# Mutations in an antibody Fv directed at human RBM26

A protein surface made largely of loops, with charged and polar side chains beside exposed hydrophobic ones, poses a chemical problem: a binder must cover the nonpolar groups while replacing the hydrogen bonds that polar groups lose on leaving water. The site considered here, on human RNA-binding protein 26 (RBM26), is such a surface.

Target sequence: TKLELRKVPPELNNISKLNEHFSRFGTLVNLQVAYNGDPEGALIQFATYEEAKKAISSTEAVLNNRFIKVYWHRE

Starting Fv: VH: QVQLQESGAGLVKPSETLSLTCGVAGGSFSGYYWSWIRQPPGKGLEWIGEIYHSGSTNYNPSLKSRVTISVDTSKSQFSLKLSSVTAADTAVYYCARLGYSYFPSWGYFDYWGQGTLVTVSS VL: DIQMTQSPSILSASVGDRVTITCRASQSISSWLAWYQQKPGKAPTLVIYDASSLESGVPSRFSGTESGTEFTLTISSLQPDDFATYYCQQYDSYPLTFGQGTKLEIK

Predicted starting complex, target first:
């Protein structure tokens, strides 16, 4: 249910911007910016696997920037 | 195979708006980014901007205040408007498709139109 | 903006020569670099993508390598069809930027 973002420009790496984009795919239950000490990193957690799958499978660019990378989070 | 063709006026007066259309044939329009790139005579290439089939755009900051790129998915066309042109905008204008490859290697141009020269002159 | 600096600006060579063209990025771009060939009066055509991957239909005498922020296009045995201008282009971040070009001309 967790997605990890990388290469998020610091000016876009904030709760408001990330929520604006990702809430379109489902209910967000956790959202962390500068994840794991990476100012360009973020963690996005959806309420369900299906919502997370919808988000990572989207061909729509995250925050209108197609260079932002989206991965399944590994614990 | 995908074919791109630029069309529009080849001569534009200073201070007016340059307007070009790119028609896309021989492949899917949806699911791709489409770009405009220009090349002043005898000089290098400059990326102008891009549009996704949904209408989302990204522009070169150097031109952003004067550029509008739009799309008509039903006609498989996208267009460029560049306002307030000067002689510095004289160039060959290309339309191009961003290569669709597996993440994370989006961003190179795999198909190009033949280009159209636009001259800005009174 | 990521600046791409190509060298040399003009390269004179003979058929059969091994030639190299260099492109340096002003910051790390991983492997997100393409090489294009452009002949006079024609649109650019893709030669190499992802720094080292050969585009379909491009002769195997073309190759690309990377080391840090330096990228190299090599033609192992120059053919008459290879005289053209070559551009590198980064796609690691906006705006997309090109090198200024290297003209490869007959000696």
């Amino acid at each position: 249910t967790k997605l990890e973002l990388r290469k998020v420009p610091p000016e876009l790496n904030n709760i408001s911007k990330l929520n604006e984009h990702f809430s379109r795919f489902g209910t967000l239950v956790n959202l962390q910016v500068a994840y794991n000490g990476d100012p360009e990193g973020a963690l996005i957690q959806f309420a369900t696997y299906e919502e997370a799958k919808k988000a990572i499978s989207s061909t729509e660019a995250v925050l209108n920037n197609r260079f932002i990378k989206v991965y399944w989070h590994r614990e | 195979q995908v074919q791109l063709q630029e069309s529009g006026a080849g001569l534009v007066k200073p201070s007016e708006t340059l307007s070009l259309t790119c028609g896309v044939a021989g492949g899917s329009f949806s699911g791709y980014y489409w770009s405009w790139i220009r090349q002043p005579p005898g000089k290098g290439l400059e990326w102008i901007g891009e549009i996704y089939h949904s209408g989302s755009t990204n522009y070169n900051p150097s031109l952003k205040s004067r550029v509008t790129i739009s799309v008509d998915t039903s006609k498989s066309q996208f267009s460029l408007k560049l306002s307030s042109v000067t002689a510095a905008d004289t160039a060959v204008y290309y339309c191009a498709r961003l290569g669709y490859s597996y993440f994370p290697s989006w961003g190179y141009f795999d198909y190009w139109g033949q280009g159209t020269l636009v001259t800005v002159s009174s | 903006d990521i600046q791409m600096t190509q060298s040399p600006s003009i390269l004179s060579a003979s058929v059969g020569d091994r030639v190299t063209i260099t492109c340096r990025a002003s910051q790390s771009i991983s492997s997100w670099l393409a090489w294009y060939q452009q002949k006079p009066g024609k649109a650019p055509t893709l030669v190499i993508y992802d720094a080292s991957s050969l585009e379909s239909g491009v002769p195997s005498r073309f190759s690309g390598t990377e080391s840090g922020t330096e990228f190299t296009l090599t033609i192992s045995s120059l053919q008459p069809d290879d005289f053209a201008t070559y551009y590198c282009q980064q796609y690691d971040s906006y705006p997309l930027t090109f090198g200024q070009g290297t003209k490869l001309e007959i000696k």

All structures and binding effects described here are predicted by computation, and none is measured. Residues are numbered sequentially along each chain. Binder residues are labelled heavy or light, and unlabelled residues belong to the target. Each variant is built on, and compared with, the best design so far, called the parent.

## Heavy P104G

Predicted binding is unchanged and remains poor. Glycine frees the CDR-H3 backbone from the constraint of proline, but neither the starting design nor this variant can be placed reliably on the target. The starting design remains the parent.

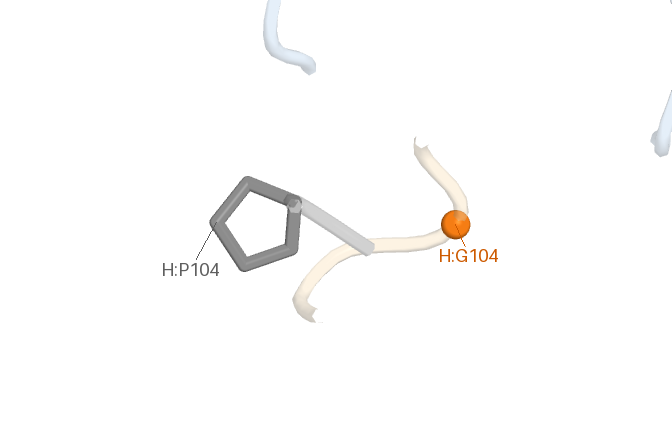
Heavy P104G, with the old binder overlaid on the new pose and no target residue near enough to draw; close-ups show old side chains in gray, new ones in orange and target residues in blue. The close-ups each come from a single predicted structure, whose polar contacts are dashed; the text goes by what most predictions agree on, which may be fewer bonds.

## Light D50E

This mutation leaves predicted affinity equally poor and is not kept. It extends an acidic CDR-L2 side chain by one methylene, and the binding mode stays unresolved.

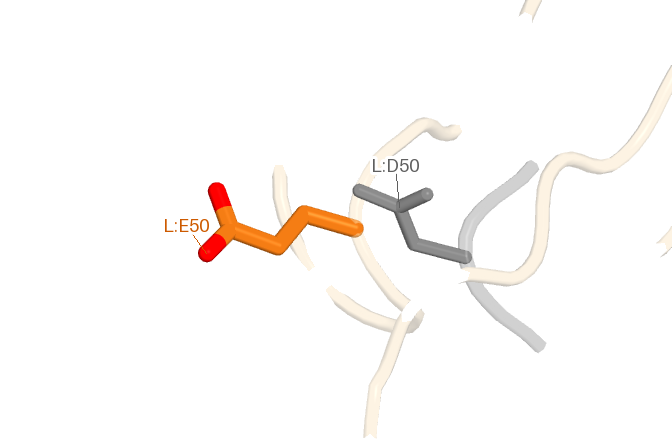
Light D50E, with no target residue close enough to appear.

## Heavy L98E

No change in affinity is expected. A carboxylate replaces a hydrophobic side chain at the base of CDR-H3 without producing a dependable model of the complex, so leucine stays.

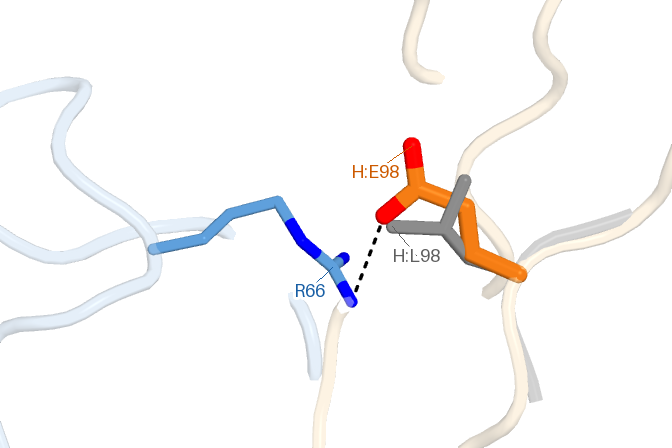
Heavy L98E and target R66, with the old binder superimposed on the new pose.

## Heavy S54R

Predicted affinity increases. A small hydroxyl side chain in CDR-H2 gives way to a long cationic one, which could reach an acidic group on the target. The orientation of the Fv is uncertain both before and after, so no specific contact yet explains the gain. This variant becomes the parent.

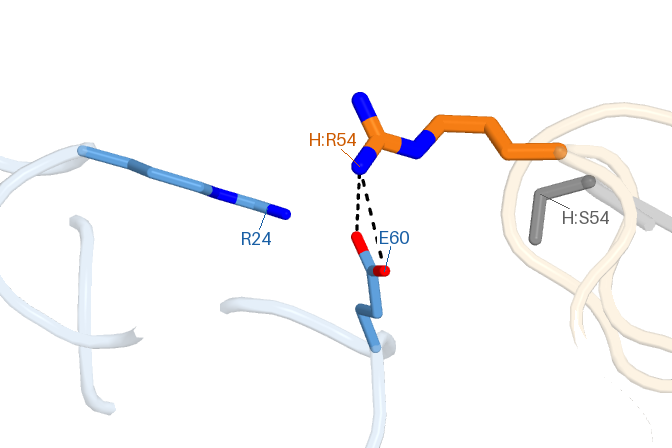
Heavy S54R with target R24 and E60.

## Heavy R54S + light S30D

Predicted binding is slightly reduced. The variant removes the CDR-H2 arginine and adds a negative charge to CDR-L1. Undoing the previous gain is a plausible cause, but the mutations come together and neither complex yields trustworthy contacts. The parent is retained.

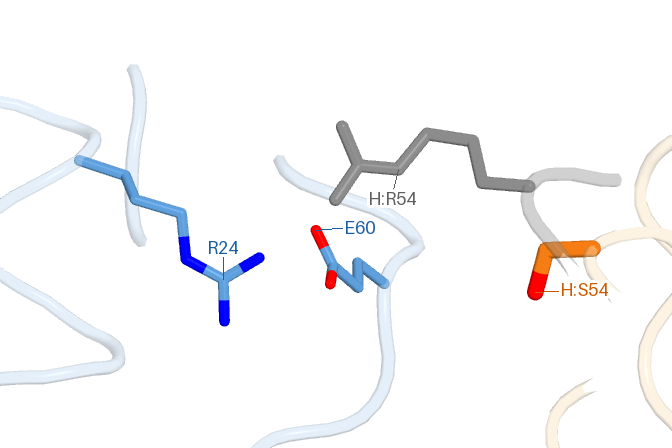
The heavy R54S mutation with target R24 and E60.

## Heavy W34L + heavy R54S + heavy N58S

This combination is expected to reduce affinity and is discarded. Besides losing the arginine, it trades a bulky CDR-H1 aromatic for leucine and shortens a polar CDR-H2 side chain. With the binding mode still undefined, the loss cannot be assigned to any one mutation.

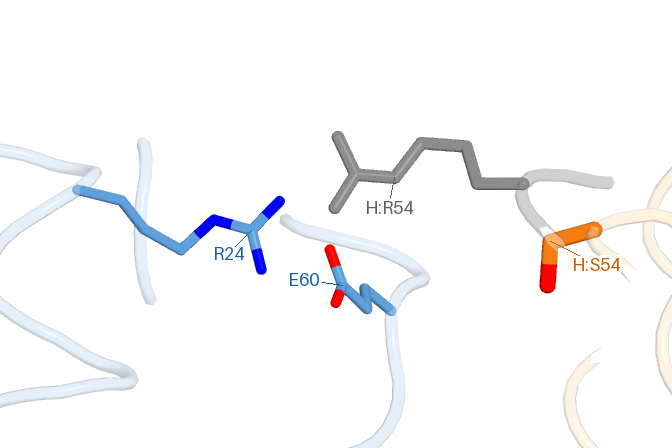
Heavy R54S in this variant, shown with target R24 and E60.

## Heavy F103Y + heavy W106T + light S93R

Predicted binding is improved, and the Fv now adopts a defined position on the target. In CDR-H3, heavy Y103 rests against helical I56 and against Y71, while heavy T106 hydrogen-bonds through its backbone to loop residue R66. Light R93, in CDR-L3, only grazes F67.

The smaller threonine may let the CDR-H3 backbone approach R66, but there are no reliable earlier contacts for comparison, and this variant alone cannot apportion the credit. All three mutations are carried forward.

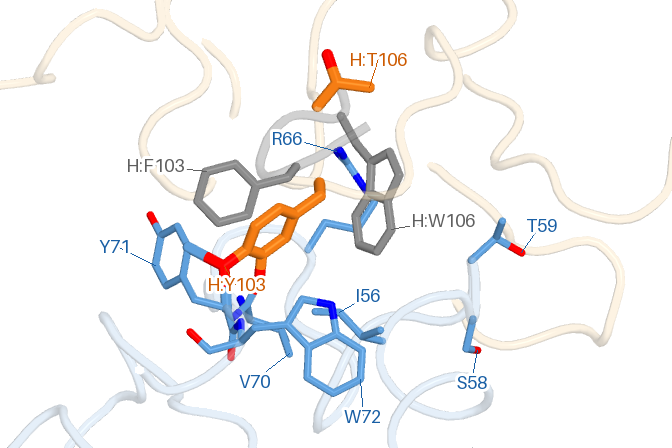
Heavy F103Y + heavy W106T with target I56, S58, T59, R66, V70, Y71 and W72.

## Heavy S105D

Predicted affinity stays about the same. In the parent, this CDR-H3 serine hydrogen-bonds to the R66 backbone, and its own backbone bonds to K69. Aspartate instead forms a salt bridge with K69. Elsewhere, light R93 pairs with E40 and light Y94 gains a hydrogen bond to R66.

Against these gains, heavy G31 loses its backbone hydrogen bond to T59, heavy Y33 its bond to the A61 backbone, and heavy E50 its packing against R66. The new charge pairs appear only to offset these losses, and serine is retained.

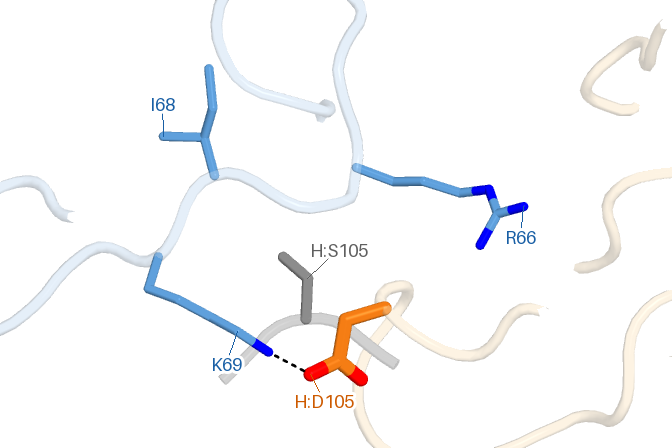
Heavy S105D with target R66, I68 and K69.

## Heavy S105W

Predicted binding is essentially unchanged. Tryptophan gives up the serine's hydrogen bonds and, despite its size, makes only glancing contact with R66, F67 and K69. Heavy S56 gains a hydrogen bond to N64, heavy Y103 bonds to the I68 backbone, and heavy P104 settles against R66.

The same heavy G31, Y33 and E50 contacts disappear as with aspartate, suggesting that either larger residue shifts the interface without net benefit. The parent stays as it is.

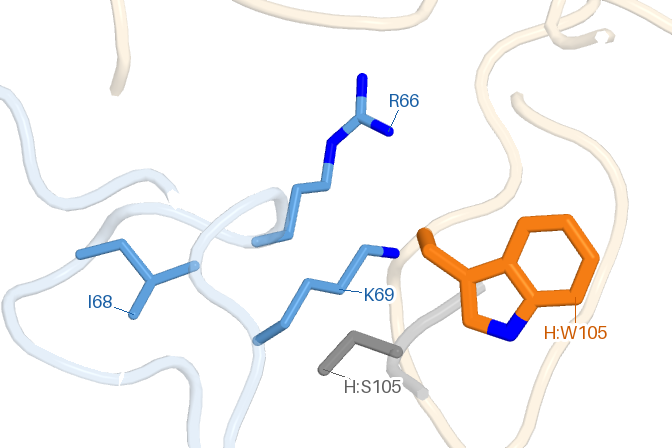
Heavy S105W alongside target R66, I68 and K69.

## Heavy R54S + heavy Y103F + heavy T106W

Together, these reversions are expected to have little effect on affinity. Heavy R54 forms a salt bridge with E60 but also lies near the like-charged R24, whereas serine makes no persistent contact. Heavy F103 loses the tyrosine's packing against I56 and Y71, and heavy W106 merely brushes R66 in place of the backbone hydrogen bond. The heavy G31, Y33 and E50 contacts are again lost, while light R93 gains a salt bridge with E40.

This variant differs from the starting design only by light S93R, yet it roughly matches the parent. That implies a benefit from light R93, perhaps through E40 in this arrangement, and suggests that the value of heavy R54 depends on context. The reversions are not adopted.

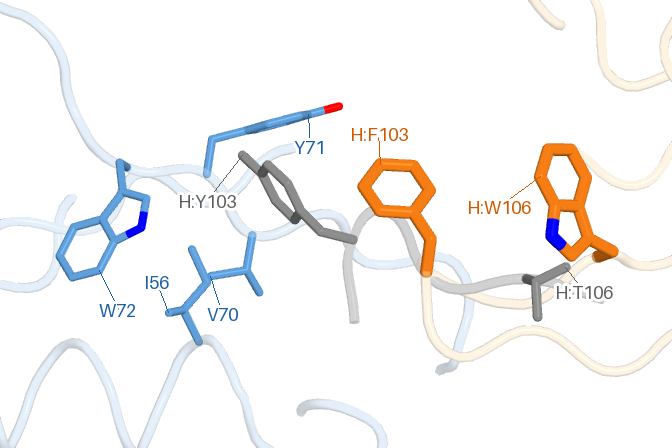
Heavy Y103F + heavy T106W with target I56, V70, Y71 and W72.

## Heavy S101Y + heavy P104T

Predicted affinity increases with this CDR-H3 pair. Neither serine nor tyrosine at heavy position 101 contacts the target consistently, and heavy T104 touches K69 more lightly than the proline does. Between them, heavy Y103 moves from Y71 to S57 while staying on I56.

The direct contacts do not explain the gain. A change in loop shape is possible, although simply removing proline, as in heavy P104G, brings no predicted benefit in the starting design. Neither mutation is tested alone, and both enter the parent.

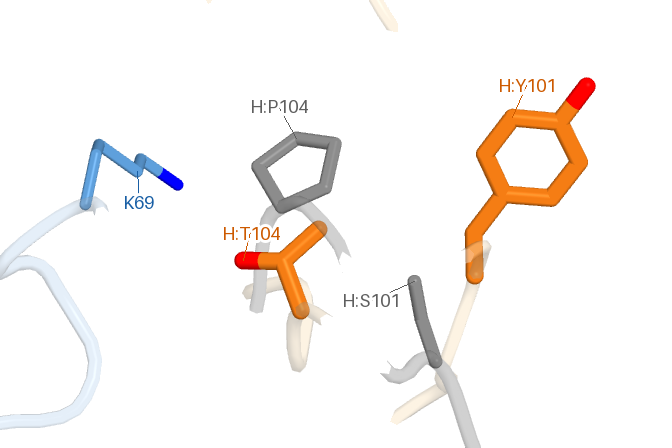
Heavy S101Y + heavy P104T with target K69.

## Light L96Y

Predicted binding is reduced. This CDR-L3 leucine lies against F67, and tyrosine preserves that contact while adding a hydrogen bond to R66. Heavy Y33 also gains packing with A61, and the heavy G99 backbone bonds to R66.

However, packing is lost between heavy E50 and R66, heavy Y103 and S57, and light W32 and K69. The larger ring may disturb the fit across both chains by more than the new bonds repay. Leucine is kept.

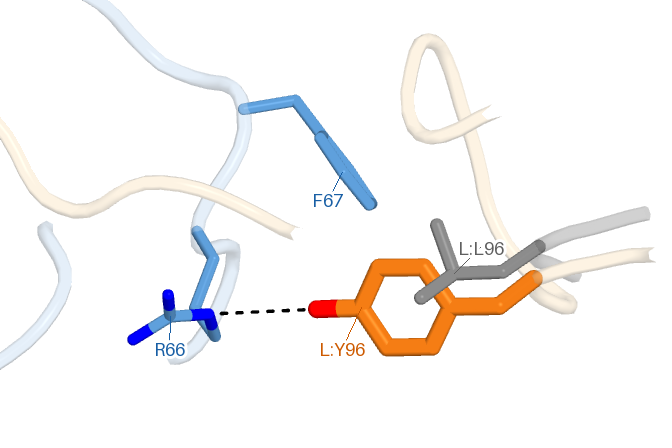
Light L96Y with target R66 and F67.

## Heavy G31N + light S30D

A slight decrease in affinity is predicted. Heavy G31, in CDR-H1, scarcely reaches T59 in the current parent, whereas asparagine packs against it and forms a backbone hydrogen bond. Heavy Y103 leaves S57 to pack against and hydrogen-bond with W72. Light position 30 has no lasting target contact as either residue.

The contacts offer no clear explanation. Both variants containing light S30D fare slightly worse than their parents, but each carries another mutation, so the cause is unsettled. Neither mutation is retained.

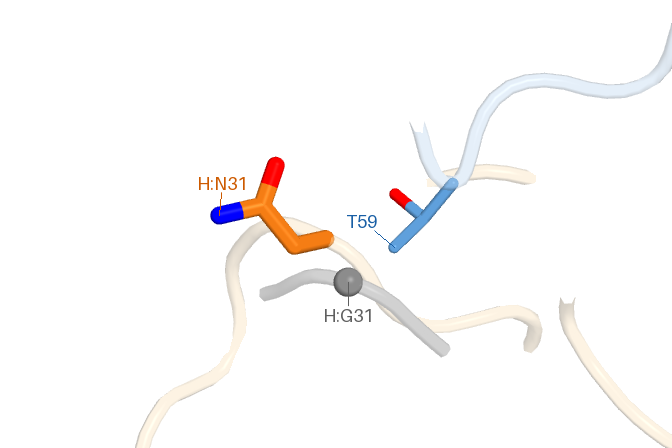
Heavy G31N with target T59.

## Heavy Y100F

This mutation is expected to reduce affinity. Both CDR-H3 rings lie against T59, so the modelled contacts do not account for the difference. Because only the hydroxyl is removed, it may contribute through solvation or by supporting the loop. Tyrosine stays.

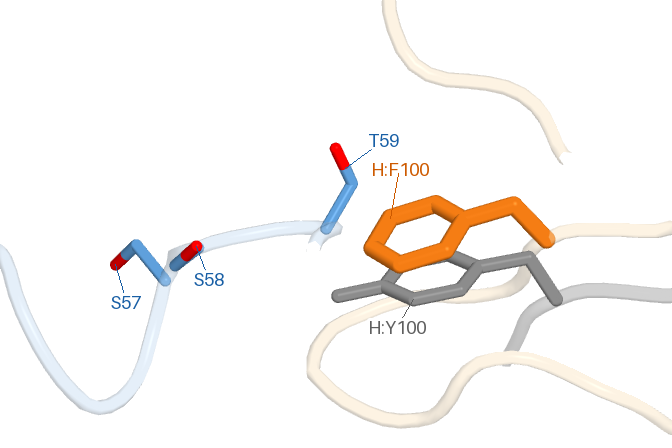
Heavy Y100F with target S57, S58 and T59.

## The resulting Fv

The best design overall carries heavy S54R + S101Y + F103Y + P104T + W106T and light S93R. Its predicted binding is greatly improved over the starting design, although the modelled interface is still weak.

Final Fv: VH: QVQLQESGAGLVKPSETLSLTCGVAGGSFSGYYWSWIRQPPGKGLEWIGEIYHRGSTNYNPSLKSRVTISVDTSKSQFSLKLSSVTAADTAVYYCARLGYYYYTSTGYFDYWGQGTLVTVSS VL: DIQMTQSPSILSASVGDRVTITCRASQSISSWLAWYQQKPGKAPTLVIYDASSLESGVPSRFSGTESGTEFTLTISSLQPDDFATYYCQQYDRYPLTFGQGTKLEIK

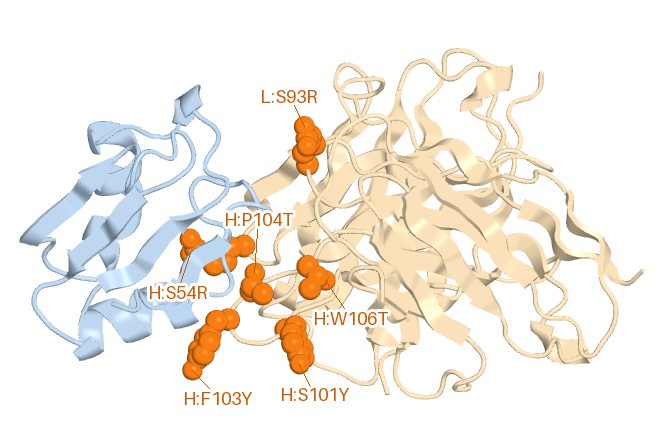
The whole final complex, with the target in pale blue, the binder in pale orange and side chains that differ from the start as orange spheres.

## What RBM26 asks of a binder

The predictions favor a binder that surrounds R66 and F67. R66 takes a salt bridge from heavy E50, packing from heavy Y33 and L98, and a hydrogen bond from the heavy T106 backbone. F67 is covered by aromatic and aliphatic side chains at light Y91, Y94 and L96, with leucine preferred to tyrosine at the last position.

Along the neighboring helix and loop, the models favor tyrosines and polar partners: heavy Y103 on I56 and S57, heavy Y52 and Y100 at T59, and heavy N58 and the heavy T57 backbone at N64. Complementary charges pair heavy R54 with E60 and light D92 with K7, while light W32 lies against K69. Light R93 and the heavy Y101 and T104 pair are also favored, despite little direct contact in the final model.

The predictions argue against removing the heavy Y100 hydroxyl or enlarging light L96 to tyrosine, and they show no advantage for aspartate or tryptophan at heavy position 105. On this surface, a new local contact often comes with losses elsewhere, so each mutation is best judged across the whole interface.